Interviewer: The target is a DUF4406 domain-containing protein: MKPKIYIAGPISSRPTTFKRYFNVMADHLLAADCIPLNPAILPDGLTDPQYMDICFAMIRAADGIHLLEGWEKSKGALAELAYAEKLGLAIAKD

The starting binder is a nanobody: QVQLVESGGALVQPGGSLRLSCAASGFTFSTSVMRWYRQAPGKEREWVAAILGKDRRTTYEDSVKGRFTISRDDARNTVYLQMNSLKPEDTAVYYCAAYSSESVRSYGPGGDFMHWGQGTQVTVSS

The predicted pose of the binder on its target:
């Protein structure tokens, strides 16, 4: 079975460019024979709690988490990492 | 056991060229995604380039596009980074990294599934 990998990284500090970084990583994961769980596919217009609920559900479905560059300064990515660690996911950090 | 060993780092003048190599062993190289990263002093590590295993598609960070070329030789289990038109801003330790679905399954819960080399120093200075 292909591993499911959630992609985490800065969003609010890069509101116009963040999707490119997430989508490039998703493409690399596909090529590495993984299933990318990519929050960049979510539509605009949700509240922060709504995004969080959906993204945490993706993390619960995942086998691993990949942290994109700049993750150390992203509160959202740090929260997602903490959750992934509690769930025992495999981890890759840029 | 997985090993990635970078080589080719050197001191060069601005405008010069270097070719970095990364020799890989201990995993299925031909289907792995191979990536180059760099870390300048006092900065966070950043992604530079990637080459995909199956279709050999390449992707680049914007600041190196047109100057750097990533390639792979599956017969030698080696990935390369050809760096042309080097600038002082390119000064960094360059790291090779790899992953695949095999590496995710091998490390299990809580493990680091991305393999890293030791790095090779590139310095661009007059």
């Amino acid at each position: 079975m292909k591993p499911k990998i959630y992609i985490a990284g800065p969003i609010s500090s890069r509101p116009t460019t963040f999707k490119r970084y997430f989508n490039v990583m998703a493409d690399h994961l596909l090529a590495a024979d993984c299933i990318p769980l990519n929050p960049a596919i979510l539509p605009d217009g949700l509240t922060d709690p709504q995004y969080m609920d959906i993204c945490f559900a993706m993390i619960r479905a995942a086998d691993g988490i990949h942290l994109l560059e700049g993750w150390e300064k992203s509160k959202g990515a740090l929260a997602e990492l903490a959750y992934a660690e509690k769930l025992g996911l495999a981890i890759a950090k840029d | 056991q997985v090993q990635l060993v970078e080589s080719g780092g050197a001191l060069v003048q601005p405008g010069g060229s270097l070719r970095l190599s990364c020799a890989a062993s201990g995993f299925t190289f031909s289907t792995s995604v191979m990536r180059w990263y760099r870390q300048a002093p006092g900065k966070e590590r950043e992604w530079v380039a990637a080459i995909l295993g199956k279709d050999r598609r390449t992707t680049y960070e914007d600041s190196v596009k047109g100057r750097f070329t990533i390639s792979r030789d599956d017969a030698r289990n080696t990935v390369y980074l050809q760096m042309n038109s080097l600038k002082p801003e390119d000064t960094a330790v360059y790291y090779c990294a790899a992953y695949s679905s095999e590496s995710v399954r091998s490390y299990g819960p809580g493990g680091d599934f991305m393999h890293w080399g030791q790095g090779t120093q590139v310095t661009v200075s007059s």

Where do they meet?

Designer: With each chain numbered sequentially, the binder's CDR1, CDR2 and framework cover a target helix running from Arg20 to Ala32. CDR3 also reaches the target's strands, around Ile5, Ile65 and Ile91. All structures and effects here come from computation rather than experiment.

Interviewer: What happens with binder Arg35 to His and Phe113 to Trp?

Designer: Arg35 rests against target Met25, and Phe113 against target Ile5, Ile65 and Ala90 through Ala92. The mutant is a far poorer predicted binder than the start. It has no reliable pose, so contacts cannot explain why.

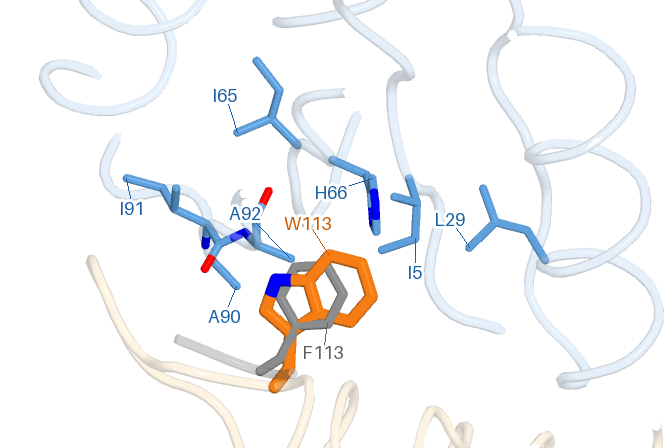
Binder Phe113 to Trp, with the old side chain gray, the new one orange, and target residues including Ile5, Ile65 and Ile91 blue. In every panel, a dashed line is a polar contact in that particular model; some don't hold up in repeat predictions, and the text doesn't count them.

Interviewer: And Arg57 to Leu with Asp112 to Met?

Designer: Arg57 forms a salt bridge with target Asp27, while Asp112 grazes target Ile91 and Ala92. Predicted binding is far poorer, with no dependable pose. Losing the charge pair may contribute.

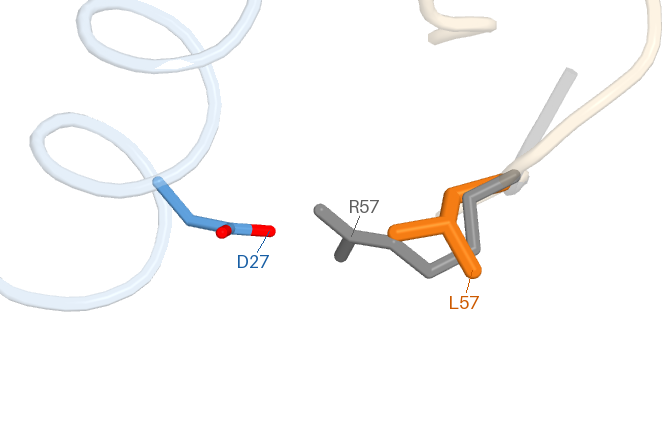
Binder Arg57 to Leu near target Asp27, overlaid on the earlier pose.

Interviewer: What about Leu52 to Thr and Tyr99 to Phe?

Designer: Leu52 touches target His28 and Ala31, and Tyr99 meets target Met25 and Leu29. This is a better predicted binder and becomes the incumbent, the design that subsequent mutants build on. Thr52 keeps only target Ala31, while Phe99 adds target His28 and Ala32. Without its hydroxyl the ring may suit this largely nonpolar patch better, though either replacement could be responsible.

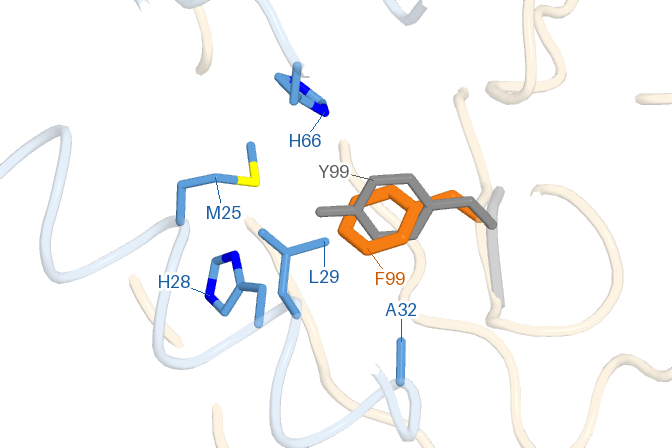
Binder Tyr99 to Phe beside target Met25, His28, Leu29 and Ala32.

Interviewer: How about Arg35 to Pro and Asp112 to Pro?

Designer: In the incumbent, Arg35 hydrogen-bonds to target His28, and Asp112 still skims the strand. The pair makes a poorer predicted binder. Pro35 has no lasting target contact, and Pro112 only brushes target Ile91. The missing bond or proline's backbone constraints could explain it.

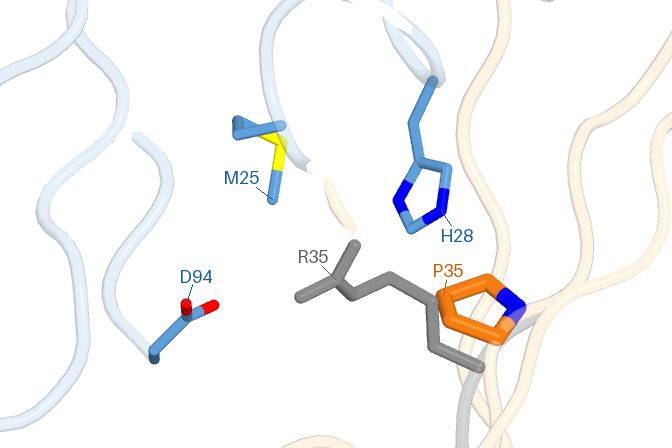
Binder Arg35 to Pro with target Met25, His28 and Asp94.

Interviewer: Val33 to Thr, together with Arg35 to Asn?

Designer: Val33 lies against target His28, Ala31 and Ala32, and Arg35 bonds to that same histidine. The result is a far poorer predicted binder with no trustworthy pose. Changing two neighbours of the histidine may unsettle the fit on the helix.

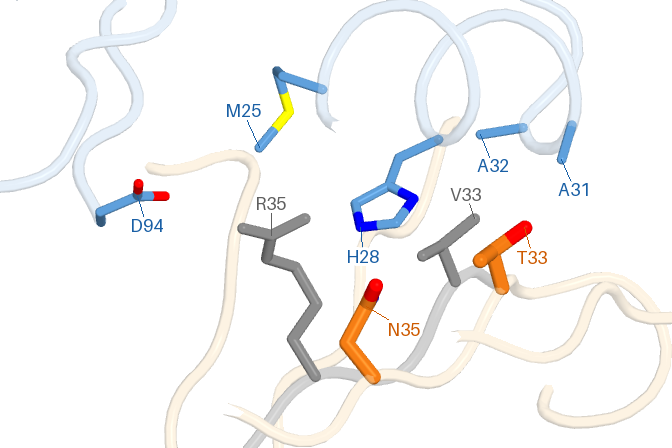
Binder Val33 to Thr and Arg35 to Asn around target His28, Ala31 and Ala32.

Interviewer: What do Thr59 to Ala and Ser100 to Tyr do?

Designer: Thr59 touches target Val24 and hydrogen-bonds to His28, whereas Ser100 hardly reaches target Ala32 and Cys34. Predicted binding is poorer. Tyr100 meets target Ile5, Leu29 and Cys34 and bonds to His66, but Ala59 has no hydroxyl to offer target His28. The added contacts apparently do not make up for what is disturbed.

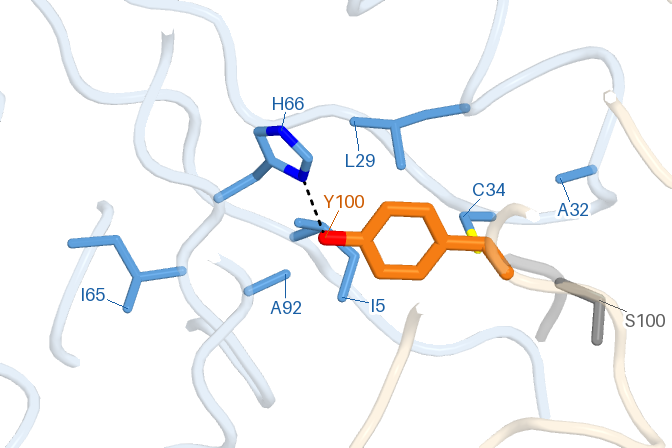
Binder Ser100 to Tyr among target Ile5, Leu29, Cys34 and His66.

Interviewer: And Arg57 to Pro with Phe113 to Pro?

Designer: Arg57 pairs with target Asp27, and Phe113 supplements its ring contacts with a backbone hydrogen bond to target Ile91. This mutant is a far poorer predicted binder. Its pose is uncertain, but proline has no charge, aromatic ring or backbone NH, so both sites plausibly suffer.

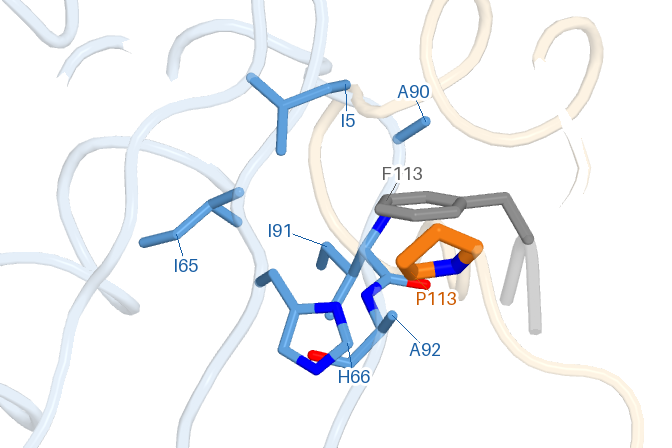
Binder Phe113 to Pro, overlaid on the earlier pose, near target Ile5, Ile65 and Ile91.

Interviewer: What of Thr59 to Tyr and Gly111 to Val?

Designer: Thr59 sits against target Val24 and His28, and Gly111 bonds backbone to backbone with target Ile91. Modelled binding is far poorer, and no convincing pose emerges. Both replacements add bulk, so crowding is possible.

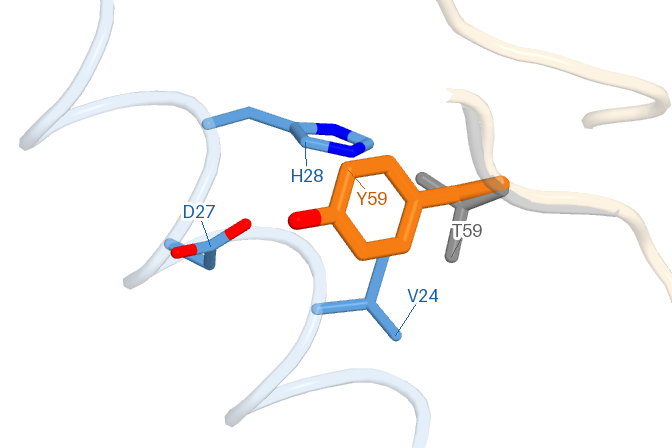
Binder Thr59 to Tyr, overlaid on the earlier pose, by target Val24, Asp27 and His28.

Interviewer: How about Ser32 to Tyr and Ser101 to Ala?

Designer: Binder Ser32 has no persistent contact. Ser101 touches target Pro3 and Asp33 and shares a backbone bond with target Ala32. The mutant is a better predicted binder, and both replacements carry forward. Contacts at both positions stay the same, although binder Arg105 now leans on target Pro3. That leaves the improvement largely unexplained.

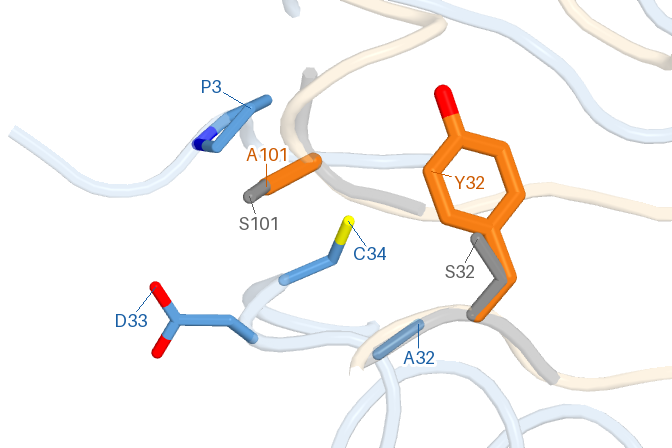
Binder Ser101 to Ala and Ser32 to Tyr, with target Pro3, Ala32 and Asp33.

Interviewer: Phe99 to Leu, along with Gly111 to Asn?

Designer: Phe99 spans target Met25, His28, Leu29 and Ala32, while Gly111 bonds to target Ile91. Against the incumbent, this is a poorer predicted binder. Asn111 keeps the backbone bond, but Leu99 reaches only target Leu29 and Ala32, suggesting that a broad ring covers the helix better.

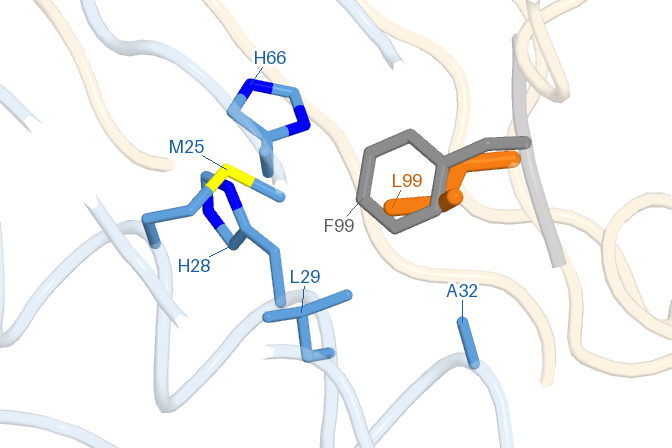
Binder Phe99 to Leu beside target Met25, His28, Leu29 and Ala32.

Interviewer: What follows from Arg35 to Asn and Thr59 to Met?

Designer: Both original residues hydrogen-bond to target His28. Replacing them gives a far poorer predicted binder. Asn35 scarcely reaches the histidine, and Met59 lies against target Asp27 instead. Losing both bonds is a likely cause.

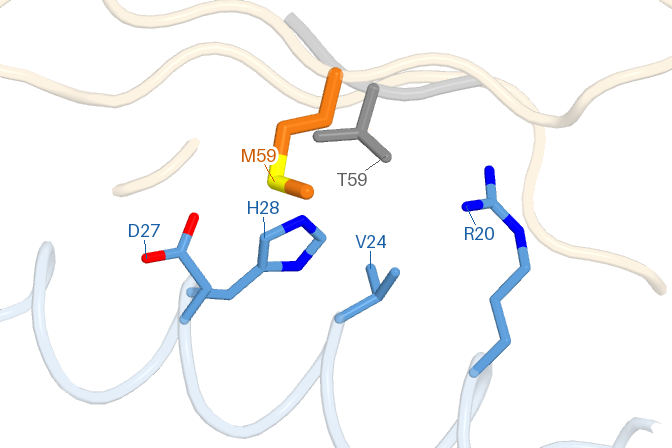
Binder Thr59 to Met near target Val24, Asp27 and His28.

Interviewer: And Val33 to Thr with Ala50 to Asn?

Designer: Val33 covers target His28, Ala31 and Ala32, and Ala50 just brushes that histidine. Predicted binding comes out far poorer. Asn50 presses against target His28, but Thr33 retains only a faint touch on target Ala32. Polar groups may fit badly where small nonpolar ones faced the helix.

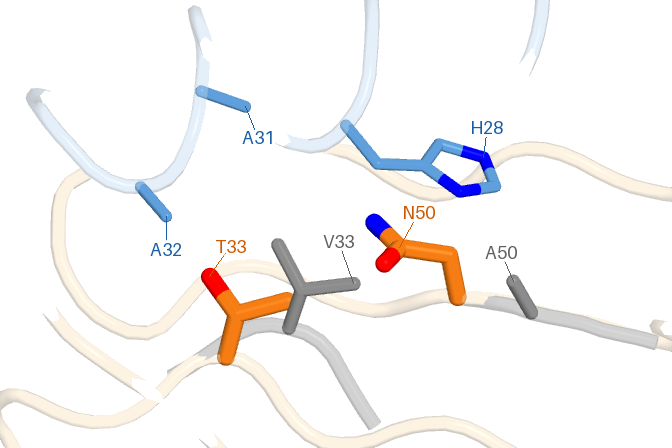
Binder Val33 to Thr and Ala50 to Asn, with target His28, Ala31 and Ala32.

Interviewer: What about Arg105 to Lys and Phe113 to Leu?

Designer: Arg105 bonds to the backbone of target Met1 and touches Pro3, while Phe113 lies across the target's strands. These make a far poorer predicted binder. Lys105 holds no stable contact, and Leu113 loses target Ile5 and Ile65. Preserving charge and hydrophobicity seems insufficient without the original reach and shape.

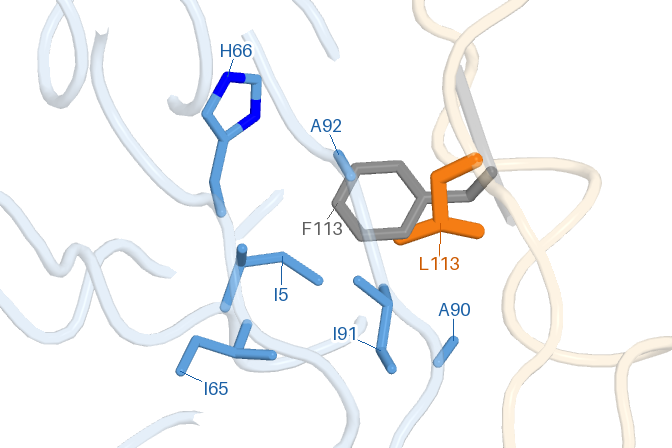
Binder Phe113 to Leu near target Ile5, Ile65 and Ile91.

Interviewer: Arg35 to Trp, paired with Phe113 to Met?

Designer: Arg35 has its bond to target His28, and Phe113 its hydrophobic patch on the strands. The mutant is a far poorer predicted binder. Yet Trp35 keeps that bond, and Met113 keeps the patch while adding target Gly64 and His66. Those contacts do not explain the drop. Losses elsewhere, including binder Glu61's bond to target Tyr21, may reflect a shifted fit.

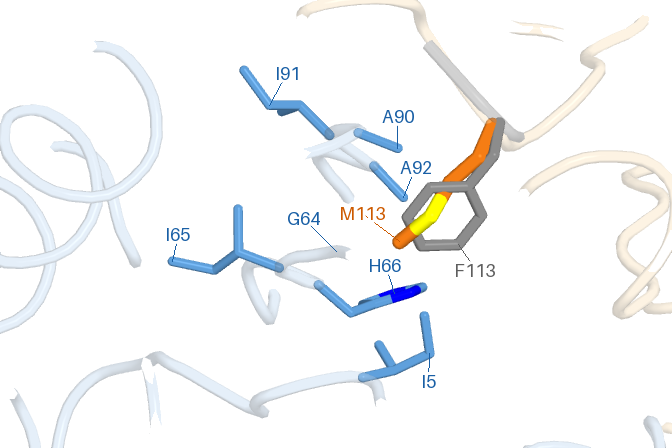
Binder Phe113 to Met among target Ile5, Gly64, Ile65, His66 and Ile91.

Interviewer: How do Phe113 to Trp and Met114 to Tyr fare?

Designer: Phe113 covers the strands and bonds to target Ile91, and Met114 touches target Ala92. Predicted binding is poorer than the incumbent's. Tyr114 gains a hydrogen bond to target His66, but Trp113 loses target Ile65 and the backbone bond. The larger ring may push the backbone out of alignment.

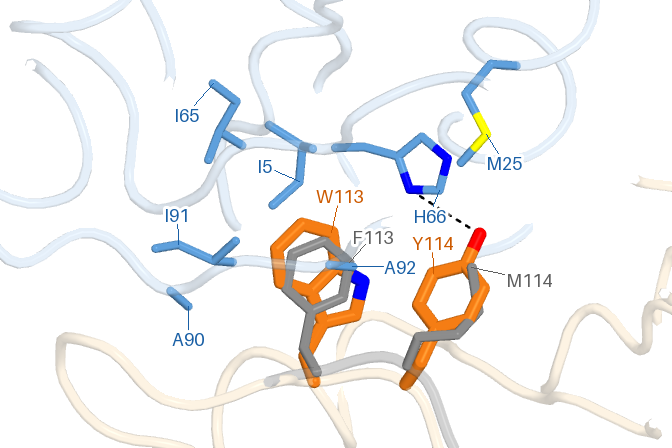
Binder Phe113 to Trp and Met114 to Tyr by target Ile65, His66, Ile91 and Ala92.

Interviewer: And Asp112 to Ser with Met114 to Phe?

Designer: Asp112 skims target Ile91 and Ala92, and Met114 rests on that alanine. A better predicted binder results, and it becomes the incumbent. Ser112 stays peripheral, while Phe114 reaches target Met25, His66 and Ala92. Binder Tyr107 gains contact with target Ala90 and Ile91, although binder Gly110 and Gly111 each lose a backbone bond. The new ring may help by bridging helix and strands, but its effect is not isolated from the serine's.

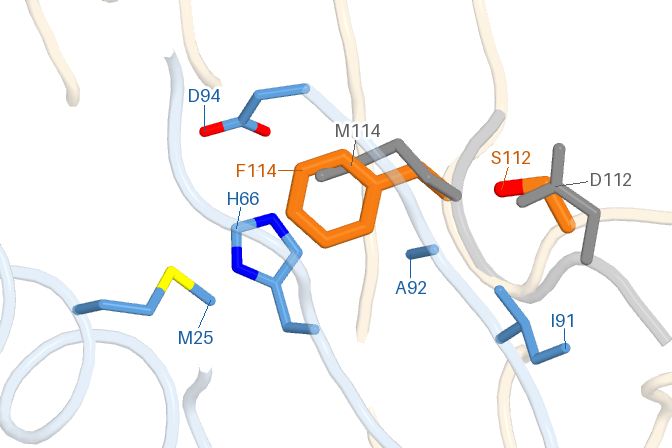
Binder Met114 to Phe and Asp112 to Ser, with target Met25, His66, Ile91 and Ala92.

Interviewer: What happens with Thr59 to His and Tyr107 to Phe?

Designer: Thr59 engages target Val24 and His28, and Tyr107 lies on target Ala90 and Ile91. This is a far poorer predicted binder. His59 keeps both partners and the hydrogen bond, but Phe107 loses steady contact, and binder Phe114 leaves target Met25. The binder's glycines at 110 and 111 regain backbone bonds, so CDR3 may be rearranging, though the cause of the drop is unclear.

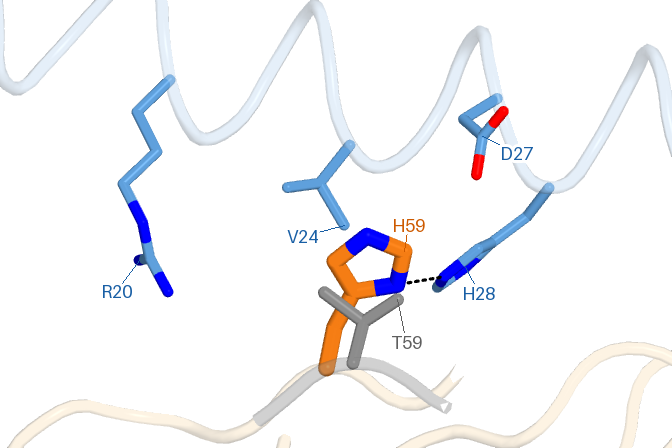
Binder Thr59 to His near target Val24, Asp27 and His28.

Interviewer: Val104 to Trp, combined with Phe113 to Val?

Designer: Val104 touches target Pro3 and Ile5, next to Phe113's patch on the strands. Modelled binding is far poorer. Trp104 spreads over much of that patch, while Val113 keeps only target Ile91 and Ala92 and loses the backbone bond. A ring supplied from another position apparently cannot stand in here.

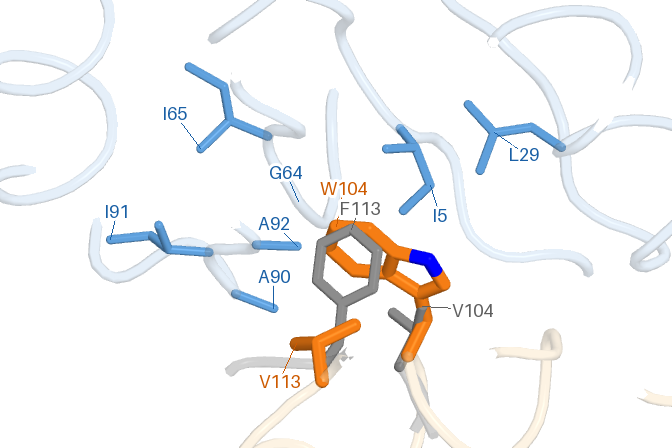
Binder Val104 to Trp and Phe113 to Val among target Ile5, Ile65, Ile91 and Ala92.

Interviewer: What about Ser112 to Pro and Phe114 to Tyr?

Designer: Ser112 lightly touches target Ile91 and Ala92, and Phe114 meets target Met25, His66 and Ala92. The mutant is a poorer predicted binder. Pro112 remains marginal, and Tyr114 bonds to target His66 but loses Met25. Binder Arg35 also switches from target His28 to Asp94. Either the hydroxyl or the stiffer backbone may disturb the hold on the helix.

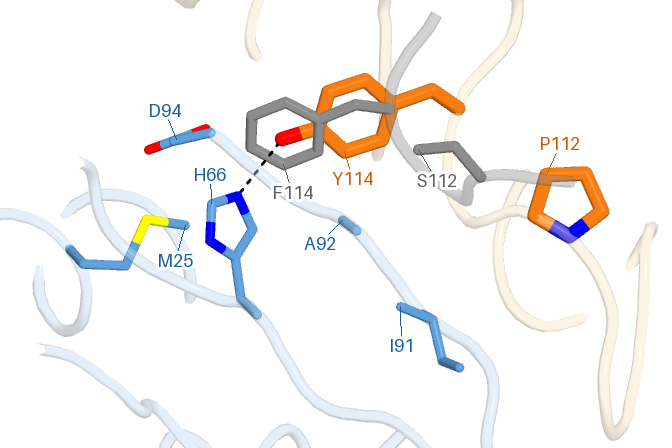
Binder Phe114 to Tyr and Ser112 to Pro near target Met25, His66 and Asp94.

Interviewer: Which design is best overall?

Designer: The one combining Leu52 to Thr, Tyr99 to Phe, Ser32 to Tyr, Ser101 to Ala, Asp112 to Ser and Met114 to Phe. It is a far better predicted binder than the start, with a confidently modelled interface.

Its sequence is: QVQLVESGGALVQPGGSLRLSCAASGFTFSTYVMRWYRQAPGKEREWVAAITGKDRRTTYEDSVKGRFTISRDDARNTVYLQMNSLKPEDTAVYYCAAFSAESVRSYGPGGSFFHWGQGTQVTVSS

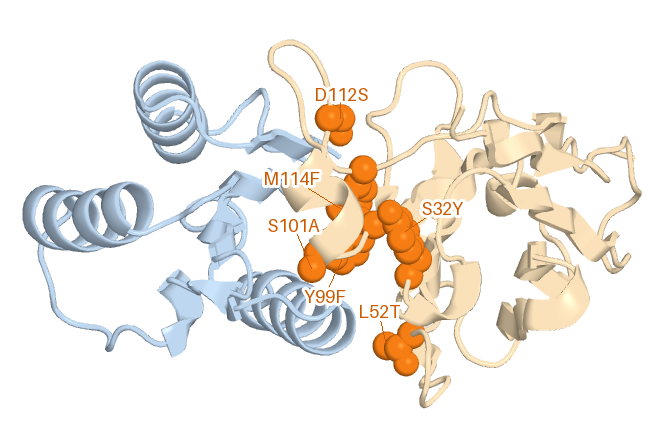
The final complex, with the target pale blue, the binder pale orange, and side chains differing from the start as orange spheres.

Interviewer: So what does this target want from a binder?

Designer: The predictions favor phenylalanines at three binder positions: 99 on the helix, 113 across the hydrophobic strands with its backbone bonded to target Ile91, and 114 between helix and strands. Around target His28, they favor a small nonpolar Val33 and hydrogen bonds from Arg35 and Thr59 on the binder. The best design also retains binder Arg57 opposite target Asp27, and binder Arg105 at the target's N-terminus.

Because replacements come in pairs, these individual preferences are inferences. Still, every mutant that alters binder position 33, 35, 57, 59 or 113 has poorer predicted binding, as does every one introducing proline or placing tyrosine at 114. The predictions favor keeping the helix and strands engaged together, and avoiding extra contacts that come at the expense of either.